# A Minibinder Against Chromohalobacter salexigens Acylphosphatase

Target acylphosphatase sequence: MHDRCLKAWVTGRVQGVGFRAATRDQALTAGVTGYARNLPDGRVEVLLCGESSAVDRVVRWLWQGPPASRVTHVECEQAEDPPPGTFELG

Starting sequence of the 89-residue minibinder: SKIEMYLVNFLALLSDEEEKKFKENEGKISEEEIKKLGKIGQKILRYQALKKNGEKPDFSIEKDLKELKKIVKKFLTKEETEKFIKSLQ

Here is the predicted structure of the unmutated complex.
């Protein structure tokens, strides 16, 4: 099993632009679980857990974001969190 | 692991078919090349994101694309390599 769980921090104009909902849509389509939540500093924190190629596709999408967003950076780290069974918004 | 995290941004540039070929040929790629792929991948993704935003990046990826071309030829054909590199520009 080559499942992957990673945490990503998305920087840019990424809050108030539908980013978290769009991320959930991408994750659900790819069969990826996790969460997307706004941070007080303006970033969006994303947990992505699933099959490695599916997670990689969502990471590629995070760099683009929905049309109203303006992504400037995505930083990724291996996550120690237990994989959730769903994809939550926070 | 650490090696997988270095590669996340590079793997994000690949199609599913290209990623499969990479994994089948991973033994041909040195640890130093893996770290280069990760750095190059992140830089290319940021370049593409800035362009999507309507901005002009203040850095070039020309040298990065040349280095990437040398490495991906280890698992892609000449035609596949040229198509891949063109897709990033």
């Amino acid at each position: 099993m080559h499942d992957r769980c990673l945490k990503a921090w998305v920087t840019g104009r990424v809050q108030g632009v539908g980013f978290r909902a769009a991320t959930r849509d991408q994750a659900l389509t790819a069969g990826v679980t996790g969460y997307a939540r706004n941070l007080p500093d303006g970033r969006v924190e994303v947990l992505l857990c699933g099959e490695s190629s599916a997670v990689d596709r969502v990471v590629r999408w995070l760099w683009q974001g929905p049309p109203a967003s303006r992504v400037t950076h995505v930083e990724c780290e291996q996550a120690e969190d237990p994989p959730p069974g769903t994809f939550e918004l926070g | 692991s650490k090696i997988e995290m270095y590669l996340v941004n590079f793997l994000a540039l690949l199609s599913d078919e290209e990623e499969k070929k990479f994994k089948e040929n991973e033994g041909k790629i040195s640890e130093e090349e893996i770290k280069k792929l990760g750095k190059i991948g992140q830089k290319i993704l940021r370049y593409q994101a800035l362009k999507k935003n309507g901005e002009k990046p203040d850095f070039s990826i020309e040298k990065d694309l040349k280095e990437l071309k040398k490495i991906v030829k280890k698992f892609l054909t000449k035609e596949e390599t040229e198509k891949f590199i063109k897709s990033l520009q």

The site spans a target helix running from S52 to Q64, the loop after it, and neighboring strands. Binder helix 1 lies against both helix and strands, with M5 and V8 beside target L6 and A12 against target R60. Helix 2 brings D16 and E19 to target R57 and S53. Helix 3 gathers Q42, L45, R46 and A49 around target W63, while K52, N53 and E55 reach the target loop and nearby R70.

All structures here are computed, and the binding outcomes are judged from their interfaces, not measured. Each variant is compared with its parent sequence, the best design so far. Mutations are always in the binder, and target residues are labeled as such.

## The target loop and the helix beside it

For the N53H variant, we'd expect binding to be much weaker than the parent sequence's. N53 rests against target R70 and hydrogen-bonds to the backbone of target V71. Histidine keeps both contacts, and new hydrogen bonds form from its backbone to target R70 and from Q42 to target E75. However, K52 loses its bonds to the backbone of target P66 and S69, suggesting that the ring disturbs a more valuable neighbor.

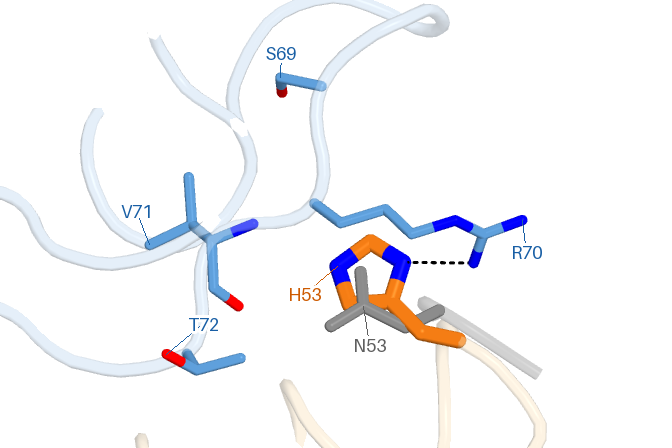
N53H beside target S69, R70 and V71, with the old side chain gray, the new one orange and target residues blue. Here and below, any dashes link polar atoms that lie close in one sampled model; the discussion ignores those that don't recur across predictions.

According to the prediction, L13F makes the binder far worse at holding the target. In helix 1, the backbone of L13 accepts a hydrogen bond from target R60. Phenylalanine leans on that arginine instead, while N9 loses its hydrogen bond to target W63 and L11 parts from target D56. The larger side chain may shift how the helix sits.

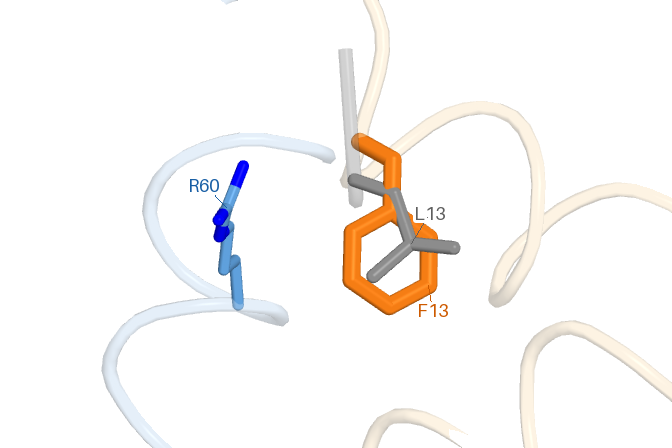
L13F beside target R60.

Against the target, the N9L/R46I variant is predicted to perform far worse than the parent sequence. Both original residues meet target W63, N9 through a hydrogen bond and R46 through packing. Leucine cannot make that side-chain bond, and isoleucine lacks arginine's reach and charge. The variant cannot be placed reliably on the target, and the effects of the two mutations cannot be separated.

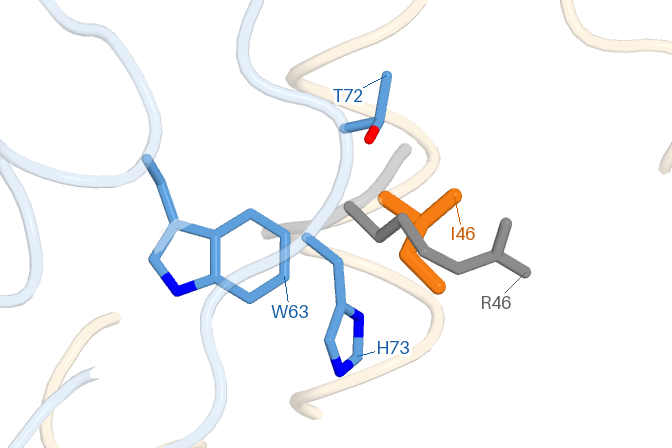
R46I near target W63, T72 and H73.

For E55R, the prediction in short is much worse binding. E55, in the loop after helix 3, forms a salt bridge with target R70. Arginine replaces that attraction with two nearby positive charges, and K52 again loses its bonds to target P66 and S69. Repulsion plausibly unsettles this whole edge of the interface.

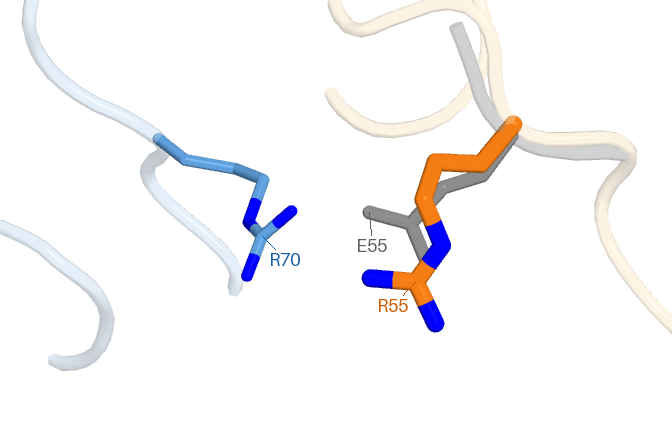
E55R beside target R70.

## Helix 3 and target W63

The L45A variant is expected to bind much more weakly than the parent sequence. L45 lies against target W63, whose broad indole ring suits a sizable nonpolar partner. With alanine, no dependable binding arrangement emerges. A lone methyl group is probably too short to cover the ring.

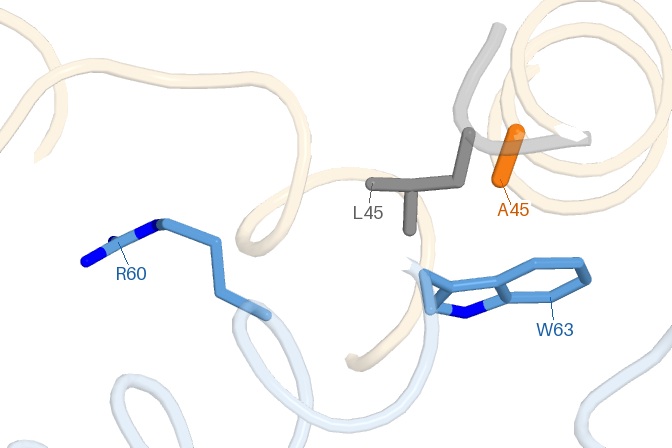
L45A near target R60 and W63.

By the prediction, L45D leaves the binder far less able to hold the target. Its placement is again uncertain. Aspartate branches much as leucine does, but it is charged and costly to withdraw from water. Together, the two substitutions suggest that position 45 needs hydrophobic bulk.

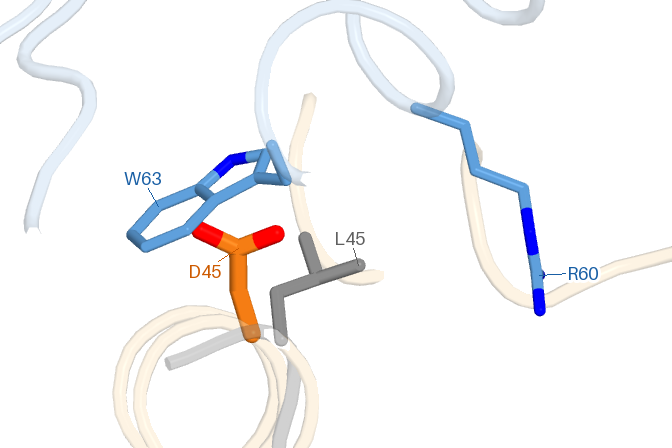
L45D near target R60 and W63, with the variant laid onto the parent's pose.

In the model, the Q42L variant performs better against the target than the parent sequence. Q42 touches target W63 and H73, whereas leucine touches only the tryptophan. A wholly nonpolar side chain may suit that ring better than an amide does. The gain comes despite the loss of the N9 hydrogen bond to target W63 and the L11 contact with target D56, so neither appears essential. Q42L joins the parent sequence.

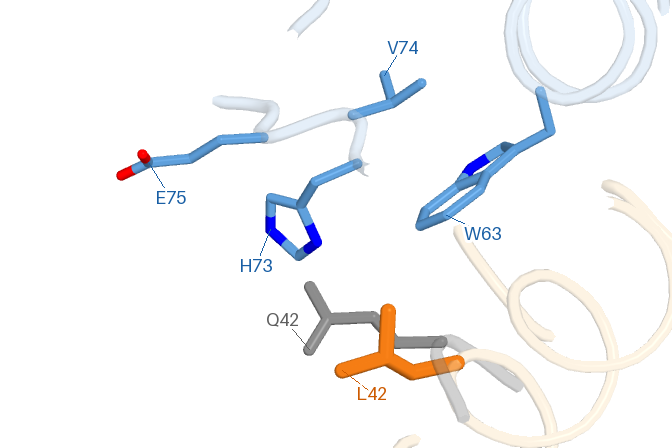
Q42L near target W63, H73, V74 and E75.

## Along the target helix

In brief, E19F is predicted to bind much worse. E19, in helix 2, touches target S53 and sits near the like-charged target D56. Phenylalanine removes that apparent repulsion and keeps the serine contact, while distant K52 loses its bond to target P66. These contacts do not fully explain the drop, though an aromatic ring may be a poor match for such a polar patch.

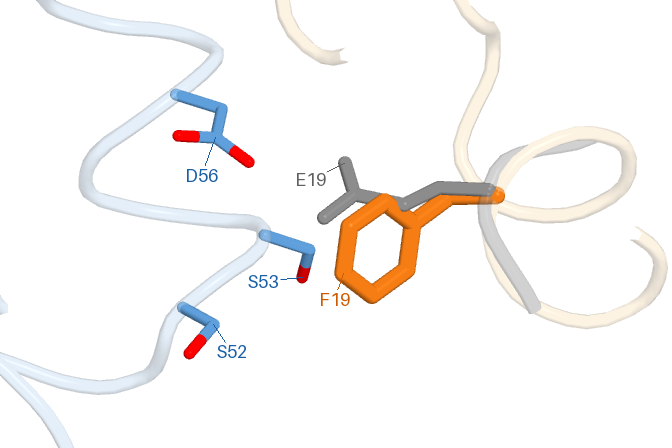
E19F near target S52, S53 and D56.

For A12G, we'd expect weaker binding than the parent sequence's. A12 nestles against target R60, but glycine only grazes target D56 and R60. L11 regains contact with target D56, yet the backbones of L13 and N53 lose hydrogen bonds to target R60 and R70, respectively. Removing the methyl group probably loosens the fit, and glycine's flexibility may also destabilize helix 1.

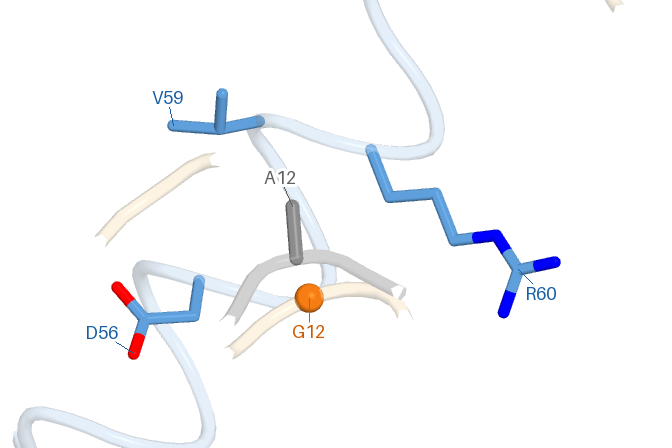
A12G near target D56, V59 and R60.

According to the prediction, R46M makes the binder much worse at holding the target. Methionine lies against target W63 just as arginine does, and L11 regains its contact with target D56, so the contacts do not explain the result. One possibility is that the charged tip at position 46 matters as well as its hydrocarbon stem.

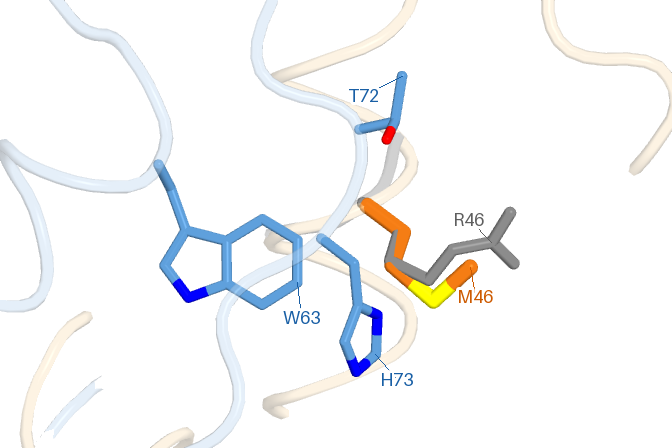
R46M near target W63, T72 and H73.

## The end of helix 3 and the amino terminus

Against the target, S1L/A49L is computed to perform far worse than the parent sequence. In the parent, S1 has no consistent target partner, while A49 sits against target W63. The variant has no trustworthy bound position. Crowding by leucine beside the tryptophan is a reasonable inference, although A49L is not tested alone.

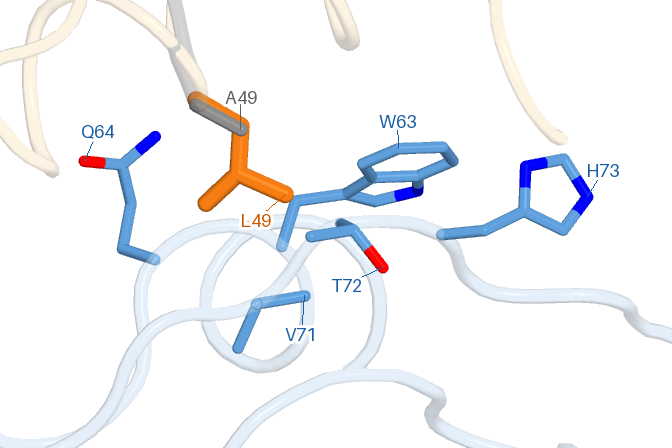
A49L near target W63, Q64 and V71, with the variant laid onto the parent's pose.

The short forecast for S1L/K52H is worse binding. Position 1 makes no lasting contact as either residue. The long, flexible K52 donates hydrogen bonds to the backbone of target Q64, P66 and S69. Histidine keeps only the packing against target Q64, and the N53 backbone loses its bond to target R70. Losing lysine's reach and ammonium group is the likelier cause, though S1L may contribute.

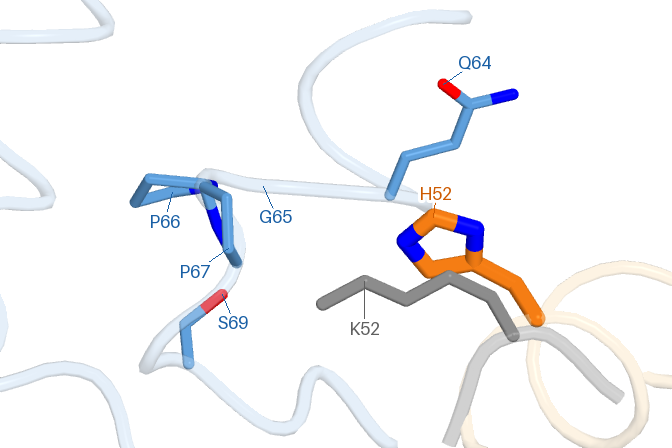
K52H near target Q64, P66 and S69.

## Helices 1 and 2 around target R57

The D16P variant is expected to bind more strongly than the parent sequence. D16, at the start of helix 2, forms a salt bridge with target R57. Proline gives up the bridge but stays in contact, and that arginine now bonds to the backbones of L11 and L14 and pairs with E19. Proline often suits a helix's first turn, and removing the aspartate may free the arginine for these new partners. D16P is carried forward with Q42L.

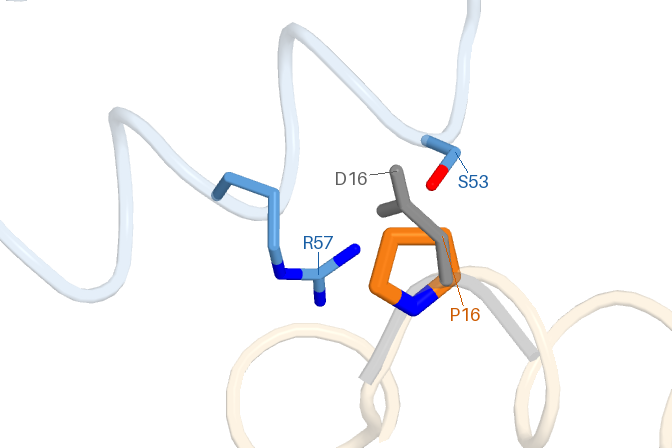
D16P near target S53 and R57.

The prediction has A12F making the binder far worse at holding the target. A12 now accepts a backbone hydrogen bond from target R57 while resting against target R60. With phenylalanine, the complex cannot be modeled with confidence. Taken with the glycine variant, this suggests a space that fits a methyl group but not a ring.

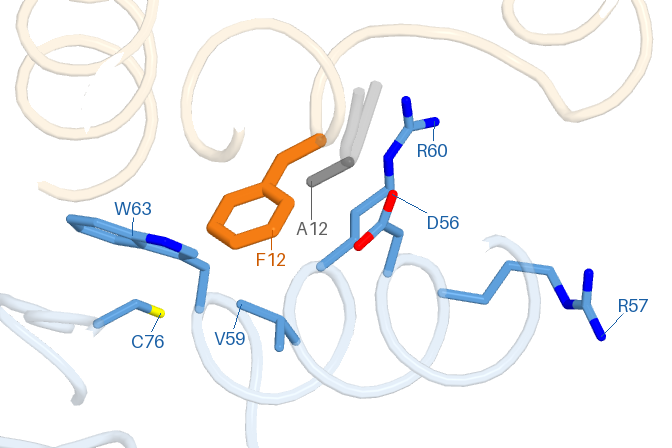
A12F among target D56, R57, V59, R60, W63 and C76.

## Between target W63 and the neighboring strand

Against the target, Y6E/R46K is predicted to perform better than the parent sequence. Position 6, in helix 1, has no persistent target contact before or after, and lysine lies against target W63 as arginine does. The contacts leave the gain unexplained, and neither mutation can be credited alone. Lysine does keep the positive charge that methionine and isoleucine lack, consistent with a role for charge here. Both mutations enter the parent sequence.

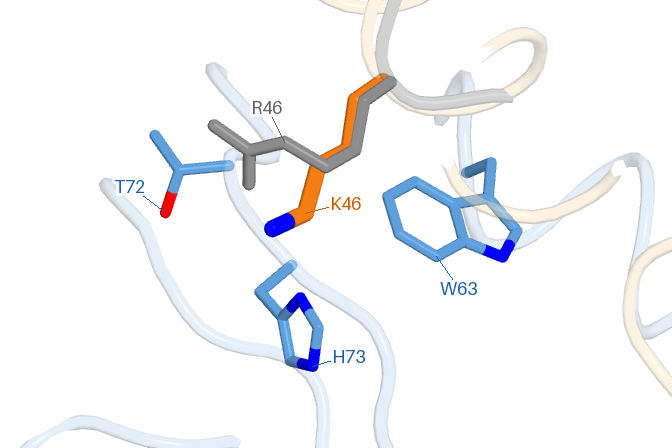
R46K near target W63, T72 and H73.

For N53Y, the prediction comes down to worse binding. Tyrosine preserves asparagine's contact with target R70 and its bond to the target V71 backbone, and it adds packing against that valine and a bond to the target Q64 backbone. Yet M5 parts from target C76, and K52 loses its bonds to target P66 and S69. As with histidine, a ring here seems to gain contacts at the lysine's expense.

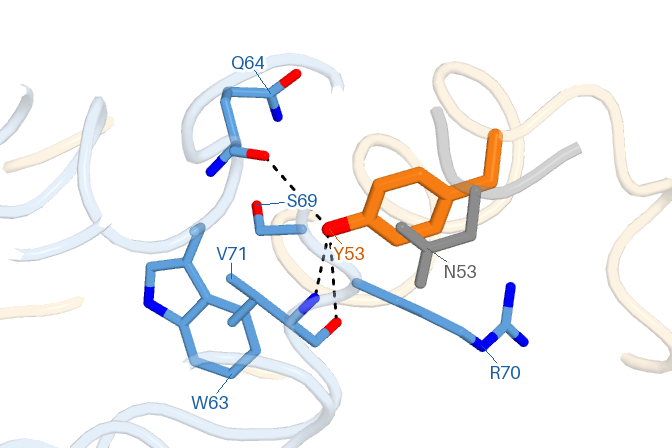
N53Y near target Q64, S69, R70 and V71.

## The interface as a whole

The best design is Y6E/D16P/Q42L/R46K. Its interface is modeled with confidence, and it is predicted to bind far better than the starting design.

Final sequence: SKIEMELVNFLALLSPEEEKKFKENEGKISEEEIKKLGKIGLKILKYQALKKNGEKPDFSIEKDLKELKKIVKKFLTKEETEKFIKSLQ

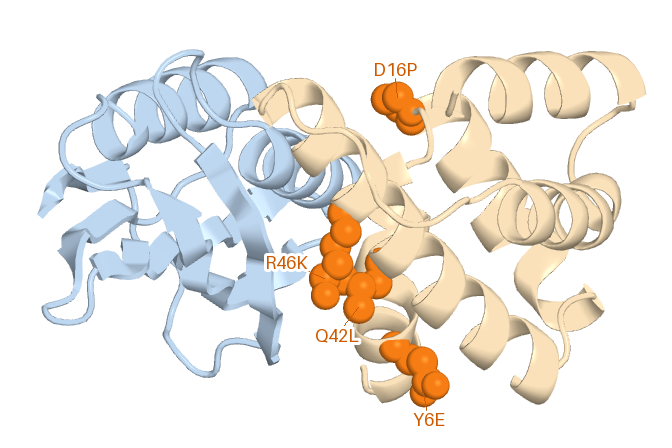
The final complex, with the target pale blue, the binder pale orange and the Y6E/D16P/Q42L/R46K side chains as orange spheres.

The predictions favor a binder that covers target W63 with leucines at 42 and 45, probably alongside a small residue at 49 and a long, positively charged one at 46. At the target loop, they favor K52 for bonding to the backbone, a compact N53 beside it, and an acidic residue at 55 facing target R70. Along the target helix, they favor alanine at 12, proline at 16 and glutamate at 19, with target R57 held by E19 and the binder's backbone. M5 and V8 supply nonpolar contact with the target strands, though neither is varied.

They disfavor shrinking or charging position 45, putting methionine at 46, reversing the charge at 55, placing glycine at 12, and introducing aromatic rings at 12, 13, 19 or 53. A new contact is best judged together with its effect on neighboring residues, especially the hold of K52 on the target loop.